# Tuning a minibinder against LolA

The target is the outer membrane lipoprotein carrier protein LolA from a Gammaproteobacteria bacterium.

Target sequence: MNKFFSLFLYFVSFQLQLMEISPQNLFDIFNSRSFFSADFNQSTIQDDKERKIQGSINASRDGKFKVTYLEPISEIISSDGKNLFRLDYELNQLDVFSVEDYFTNIESPISFFTKSSGELSEIYAVDHCDQTDEISVCSLTPIEDDTFLKKLFISLDINTIYSISYNDTFDQEVKIFFTNLSWQNLSDEKFTFDMPPKIDIVYH

Starting binder sequence: MEEYVREKVEKALEKHKDKLSEKSIEAVRDKFDKRVEVIKKTKDEERKEELLFQLFLFLLTLIKLFILQKKKE

Here is the predicted structure of the unmutated complex.
């Protein structure tokens, strides 16, 4: 009895690893991982001018995240799932927002790493996924018209995310490329930041 | 570049004014003015343009946060 049950679980796990990425399973691939960390390079184009930003991200499926912008200007945007914090090192100012749920969007699709499959299905429709040489590109459209993103593309395979790109409602084209990606567990200190002395705290 | 960013920020505020409080609009304008004063201290014109473009991106994020906050009220 236990041997047959163990064999069944092994077969189910093996079949999931062989699944092609499709509109029907895209969010389940994300939802199977509780933590995400990576370095990123972001290219933003507006009015034919390109700007590059470098940083890192830590995120968890319970709504916590920390995005650290390193170049050209150091800034932190983080959330504990209930509050959002924006630390501006140049102005020595911390902005605090009281956001009672996990859907906060900061210009990128952070929601893919902080929300469940059910929640993501309420935010995005997955239009199609196309595969070339084991790399899939999926097209997503926000369900609501009053969102800040128009159309989003995710380039991935079963094990990693290579890039996310989108156009926002301010006519910016954003491309985010990930390196050093990890799905390993993150301890709580990965979501905190050091408070500079004499910081000006603004509650919104 | 400064006037370009100001125009884009003001256009975003006007587009969404029914979703923003007067306090939020003032906060965006205040952060713009404060950052511009710091940016003016930079002598390298290419660096100044980088800082102004980054300011624009961050102010758009701030506007989005204020809109989301008001939705919750």
């Amino acid at each position: 009895m236990n041997k047959f049950f163990s064999l069944f679980l092994y077969f189910v796990s093996f079949q999931l690893q062989l699944m092609e990425i499709s509109p029907q399973n895209l969010f389940d691939i994300f939802n199977s991982r509780s933590f995400f960390s990576a370095d990123f390079n972001q290219s933003t184009i507006q009015d034919d001018k390109e700007r590059k930003i470098q940083g890192s991200i830590n995120a968890s499926r319970d709504g916590k995240f920390k995005v650290t912008y390193l170049e050209p200007i150091s800034e932190i945007i983080s959330s504990d799932g209930k509050n959002l914090f924006r630390l501006d090192y140049e102005l020595n100012q911390l902005d605090v927002f009281s956001v009672e749920d996990y859907f906060t969007n900061i210009e990128s699709p952070i929601s893919f790493f902080t929300k469940s499959s059910g929640e993501l299905s309420e935010i995005y429709a997955v239009d199609h996924c196309d595969q070339t040489d084991e790399i899939s590109v999926c097209s997503l459209t926000p369900i609501e018209d009053d969102t800040f993103l128009k159309k989003l593309f995710i380039s991935l395979d079963i094990n990693t995310i290579y890039s996310i790109s989108y156009n926002d409602t301010f006519d910016q084209e954003v491309k985010i490329f990930f390196t050093n990606l990890s799905w390993q567990n993150l301890s709580d200190e990965k979501f905190t930041f050091d408070m500079p002395p004499k910081i000006d705290i603004v509650y919104h | 570049m400064e006037e370009y960013v100001r125009e884009k920020v003001e256009k975003a505020l006007e587009k969404h004014k029914d979703k923003l409080s007067e306090k939020s609009i003032e906060a965006v304008r205040d952060k713009f003015d404060k950052r511009v004063e710091v940016i003016k201290k930079t002598k390298d014109e290419e660096r100044k343009e980088e800082l102004l473009f980054q300011l624009f991106l961050f102010l758009l994020t701030l506007i989005k946060l204020f809109i989301l906050q008001k939705k919750k009220e």

Every structure here, and every gain, loss or tie in binding, is computed rather than measured.

## Round 1: K8Y/L59A

The binder swaps K8Y/L59A, in helices 1 and 3, are predicted to be neutral. Tyrosine trades the lysine's salt bridge to target D47 for a hydrogen bond and packing against target Q46, perhaps an even exchange. Position 59 makes no lasting target contact in either form. The starting sequence remains the working design.

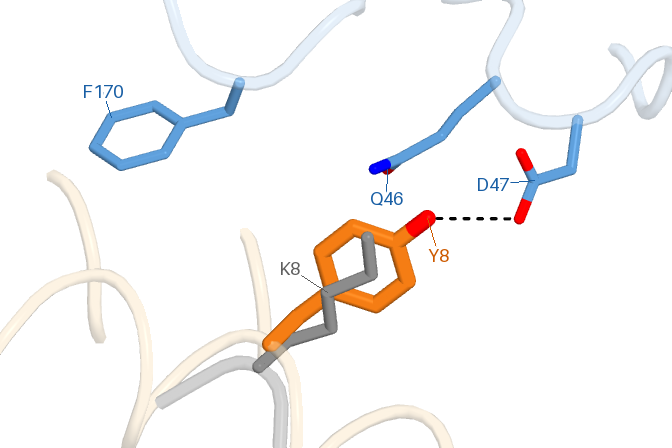
K8Y beside target Q46, D47 and F170, with the old side chain gray, the new one orange and target residues blue. These views use one predicted model apiece and draw its polar contacts as dashes; the discussion ignores those that don't recur across predictions.

## Round 2: V38K/T61G

With V38K/T61G, in helices 2 and 3, predicted binding is stronger. K38 keeps the valine's contact with target L91 and also reaches E90, a plausible fit for a long, positively charged side chain. G61 grazes target R86, whereas threonine had no steady partner. Salt bridges also appear from binder R35 to target E75 and from binder E49 to target R51. Neither swap can be credited alone, and both enter the working design.

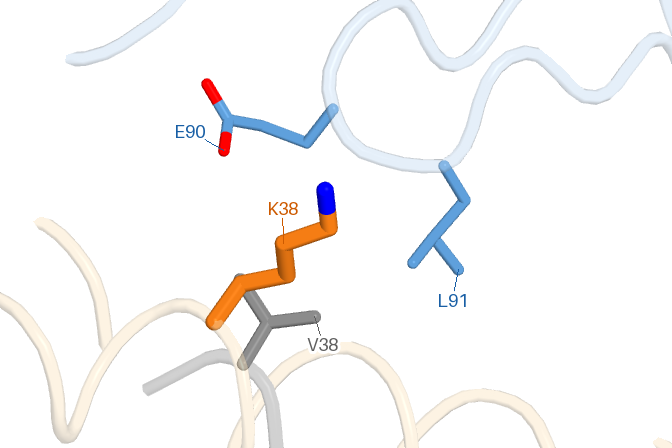
V38K with target E90 and L91.

## Round 3: E49K/K72R

E49K/K72R, in helix 3 and the terminal loop, is predicted to bind worse. R72 gains a salt bridge to target D101, but reversing the charge at position 49 removes the bridge to target R51. That loss may outweigh the gain, and the pair is dropped.

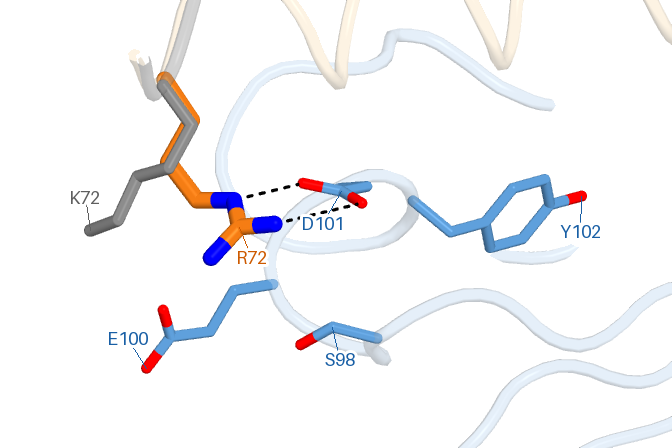
K72R near target S98, E100, D101 and Y102.

## Round 4: A12F/Q54W

A12F/Q54W, in helices 1 and 3, leaves predicted binding about the same. F12 meets target F170, as alanine already did. W54 extends its packing from target P72 and I73 to R51, K52 and I53, but gives up the glutamine's hydrogen bond to the I73 backbone. The added surface may merely offset what is lost. Neither swap is kept.

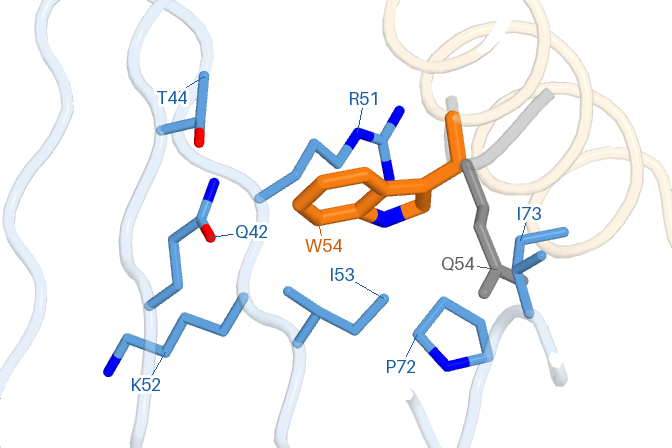
Q54W among target Q42, T44, R51, K52, I53, P72 and I73.

## Round 5: K72A

The loop swap K72A is predicted to be harmless, with no advantage. Alanine rests against target Y102, which lysine only brushed, while binder K64 and K71 lose salt bridges to target D168 and D146. The lysine at 72 appears dispensable, though the working design retains it.

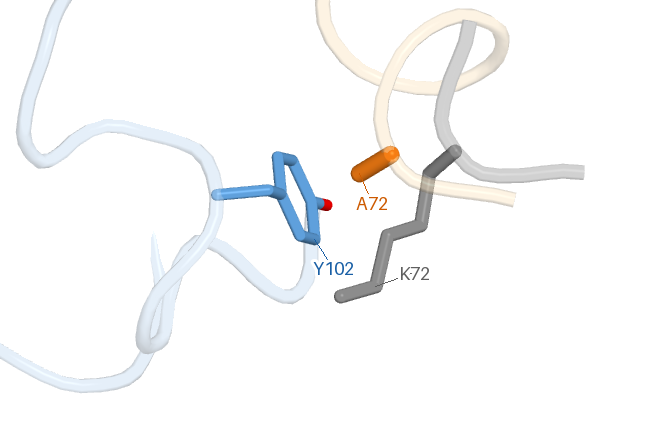
K72A next to target Y102.

## Round 6: F66L/Q69L

F66L/Q69L, in helix 3 and the following loop, is predicted to be strongly deleterious. F66 lay against target F97 and H204, and Q69 hydrogen-bonded to the H204 backbone. Both leucines touch F97, and L69 adds target L84 and Y102, but neither holds H204 and the binder shifts. Releasing that anchor may explain the decline. The pair is discarded.

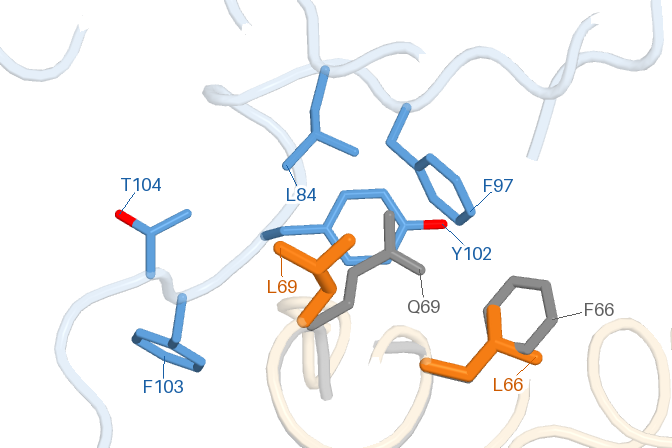
F66L/Q69L with target L84, F97, Y102, F103 and T104, the old binder overlaid on the new pose.

## Round 7: K31Y/F56L

Predicted binding is essentially unchanged by K31Y/F56L, in helices 2 and 3. K31 formed salt bridges with target D88 and D95. In a shifted pose, tyrosine hydrogen-bonds to target R86 and D95 and lies against F97 and H204, possibly compensating for them. The smaller L56 keeps little of the phenylalanine's contact with target Q46. The working design stands.

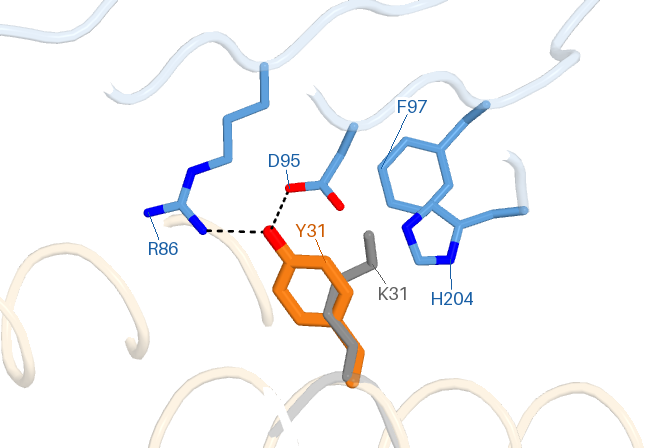
K31Y with target R86, D95, F97 and H204, the old binder overlaid on the new pose.

## Round 8: R35N

R35N, in helix 2, is predicted to bind far worse. Arginine paired with target E75 and D88. Asparagine still touches target L91 and hydrogen-bonds to Q93, but a short, neutral amide cannot replace those salt bridges. This acidic patch seems to need the arginine's reach and charge, and R35 stays.

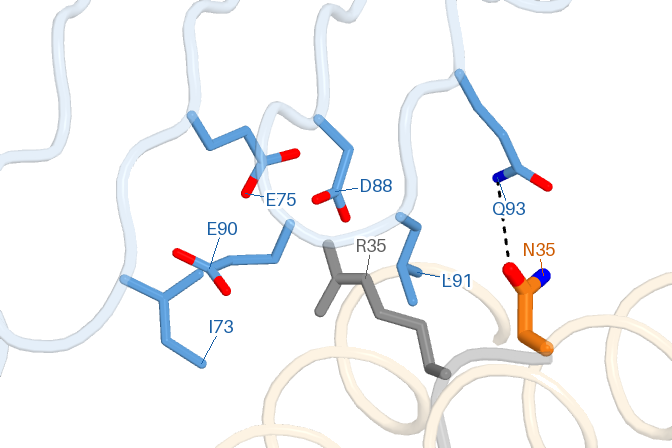
R35N among target I73, E75, D88, E90, L91 and Q93.

## Round 9: R35M

R35M makes predicted binding far weaker and is rejected. The binder cannot be placed reliably, so its new contacts are unknown. Methionine offers a long, flexible chain without a charge for target E75 and D88, suggesting that length alone is insufficient.

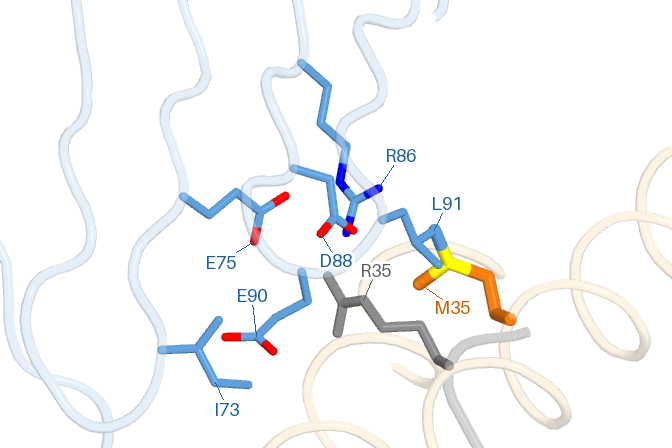
R35M with target I73, E75, R86, D88, E90 and L91.

## Round 10: K34I/L60F

K34I/L60F, in helices 2 and 3, is predicted to be very harmful. I34 loses the lysine's contact with target L91, while F60 keeps target F170 and adds Q172. The binder moves, breaking bridges from its K31 to target D88 and its R35 to target E75. Either swap could drive this rearrangement, and neither is retained.

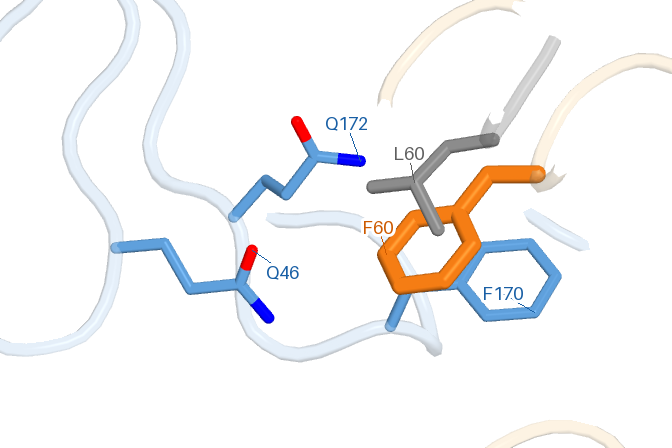
L60F beside target Q46, F170 and Q172.

## Round 11: E49H/L62V

The helix 3 pair E49H/L62V is predicted to bind worse and is set aside. Histidine only skims target R51, where glutamate made a salt bridge. V62 still touches target F97, but the pose changes and binder K31 loses its bridges to target D88 and D95. As in round 3, an acid at 49 looks useful, although neither round isolates it.

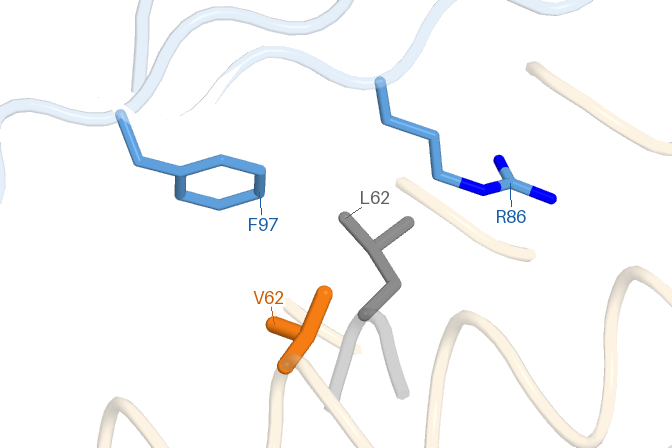
L62V near target R86 and F97.

## Round 12: H16K/L65D

H16K/L65D, in helices 1 and 3, is predicted to be beneficial. H16 rested on target F170, whereas lysine reaches target F148 and hydrogen-bonds to the D146 backbone. D65 preserves the leucine's packing against target L84 and F97 and turns its contact with R86 into a salt bridge. An acid may suit this otherwise hydrophobic spot because the arginine balances its charge. Both swaps join the working design, with their separate contributions unresolved.

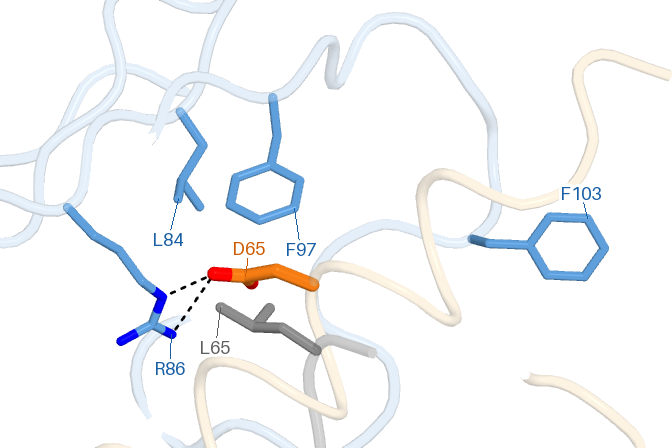
L65D among target L84, R86, F97 and F103.

## Round 13: K15H/D65K

With K15H/D65K, in helices 1 and 3, predicted binding is much weaker. K15 had hydrogen-bonded to target T169 and the T147 backbone, and D65 had paired with target R86. A lysine at 65 could repel that arginine, but no dependable bound structure emerges to support this, and H15 may contribute. Both swaps are dropped.

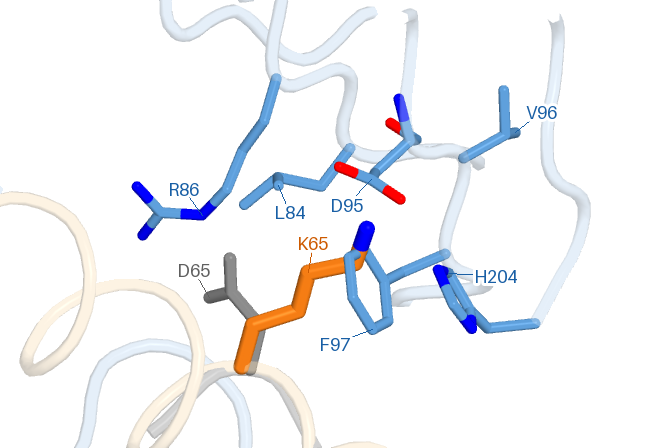
D65K with target L84, R86, D95, V96, F97 and H204, the variant overlaid on the earlier pose.

## Round 14: L57F

L57F, in helix 3, is predicted to bind better. Leucine made only glancing contact with target Q42, T44, I53 and Q172. Phenylalanine settles against Q42, I53 and Y69, so its larger ring probably fills space that leucine left open. The gain belongs to this single swap, which is carried forward.

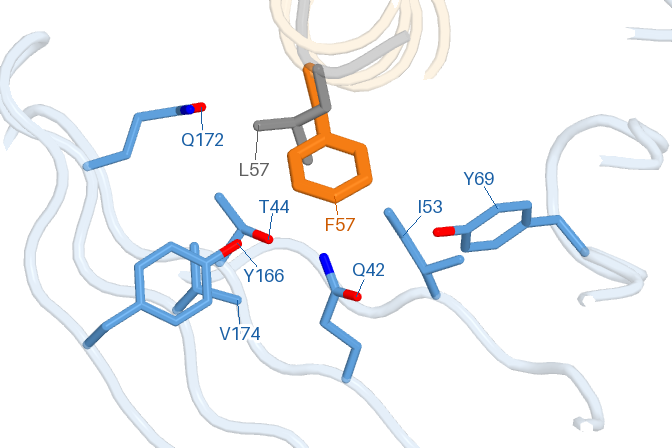
L57F among target Q42, T44, I53, Y69, Y166, Q172 and V174.

## Round 15: K16F/F53M

K16F/F53M, in helices 1 and 3, is predicted to be deleterious. F16 touches target F148 and F170, but lysine in the working design does so too while forming a salt bridge with target D146. M53 retains the contact with target R51. The missing charge at 16 is a plausible cause, though losing the ring at 53 may also matter. Neither swap is adopted.

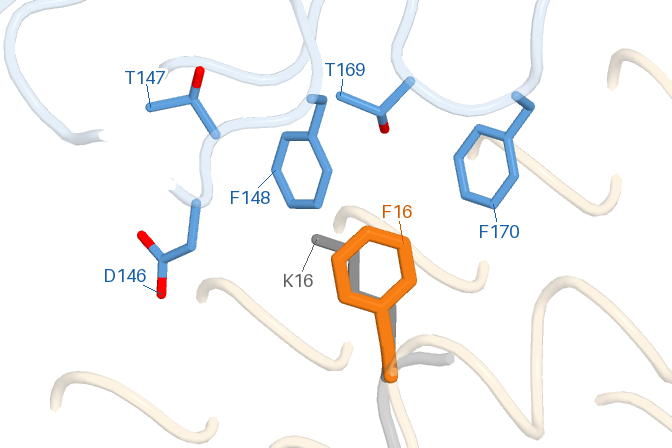
K16F beside target D146, T147, F148, T169 and F170.

## Round 16: K15M/E50I

Predicted binding weakens with K15M/E50I, in helices 1 and 3. M15 contacts target F148 in place of F170 and the T169 backbone. I50 lies against target R51, I53, P72 and I73, a region glutamate scarcely reached. However, the binder shifts and its K16 loses target D146 and F170, which may cost more than the new packing returns. The working design is unchanged.

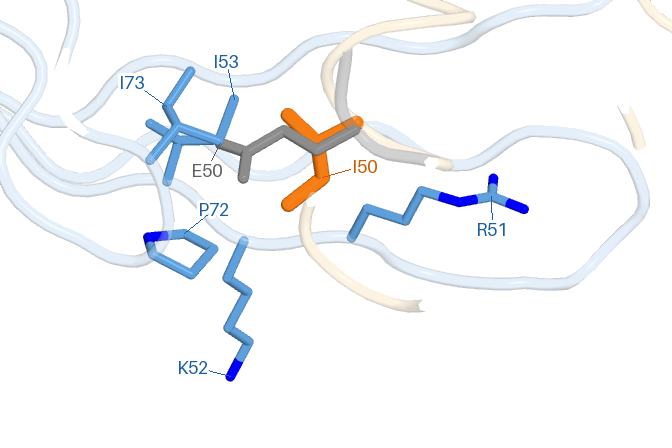
E50I with target R51, K52, I53, P72 and I73, the old binder overlaid on the new pose.

## Round 17: F58W

F58W, in helix 3, is predicted to be harmful. F58 sat against target Y69 and E75, with a backbone hydrogen bond to target R86. Tryptophan keeps only the E75 contact, suggesting that its bulkier ring fits poorly. F58 remains.

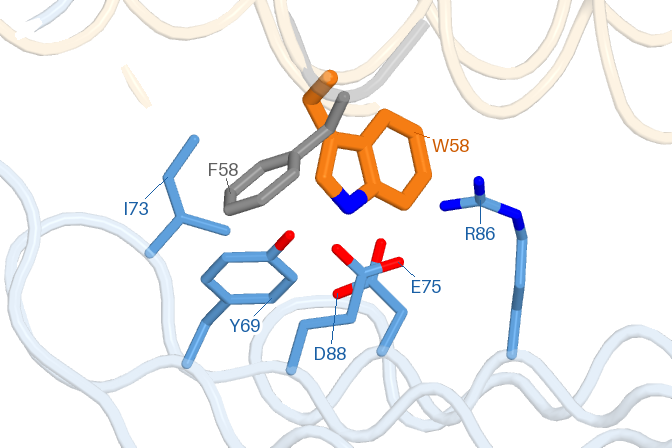
F58W among target Y69, I73, E75, R86 and D88.

## What LolA wants from a binder

The best design is that of round 14. It carries H16K/V38K/L57F/T61G/L65D and is predicted to bind far better than the start, with a confidently modelled interface.

Final binder sequence: MEEYVREKVEKALEKKKDKLSEKSIEAVRDKFDKRVEKIKKTKDEERKEELLFQLFFFLLGLIKDFILQKKKE

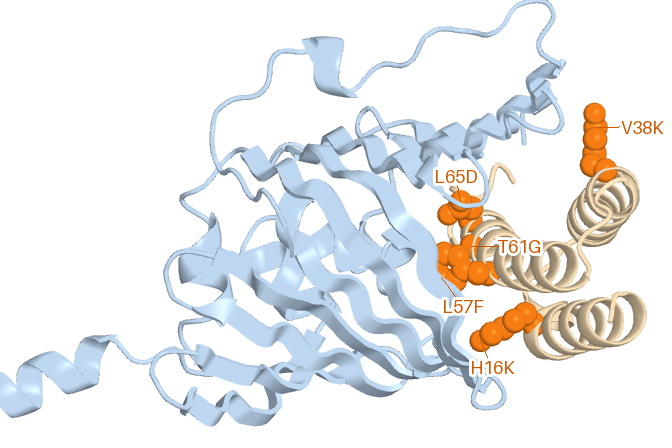
The final complex, with the target pale blue, the binder pale orange and side chains changed from the start as orange spheres.

The predictions favor well-fitted hydrophobic side chains along binder helix 3: F57 against target I53 and Y69, F58 beside Y69, and L62 and F66 on target F97. Binder F66 and Q69 also hold target H204.

Around this core, they favor complementary charges. The clearest case is binder R35 facing the acidic patch around target D88, with K31 alongside and K34 and K38 on target L91. Paired swaps suggest acids at binder 49 and 65, opposite target R51 and R86, and lysines at 15 and 16, along the target loops bearing D146 and F170.

The predictions argue against uncharged replacements for binder R35, tryptophan at 58, and leucines at 66 and 69 together. More tentatively, they disfavor positive charge at 49 or 65. Extra bulk is predicted to help where a side chain falls short of the target, as at 57, but brings no modelled gain where it comes at the cost of established polar contacts.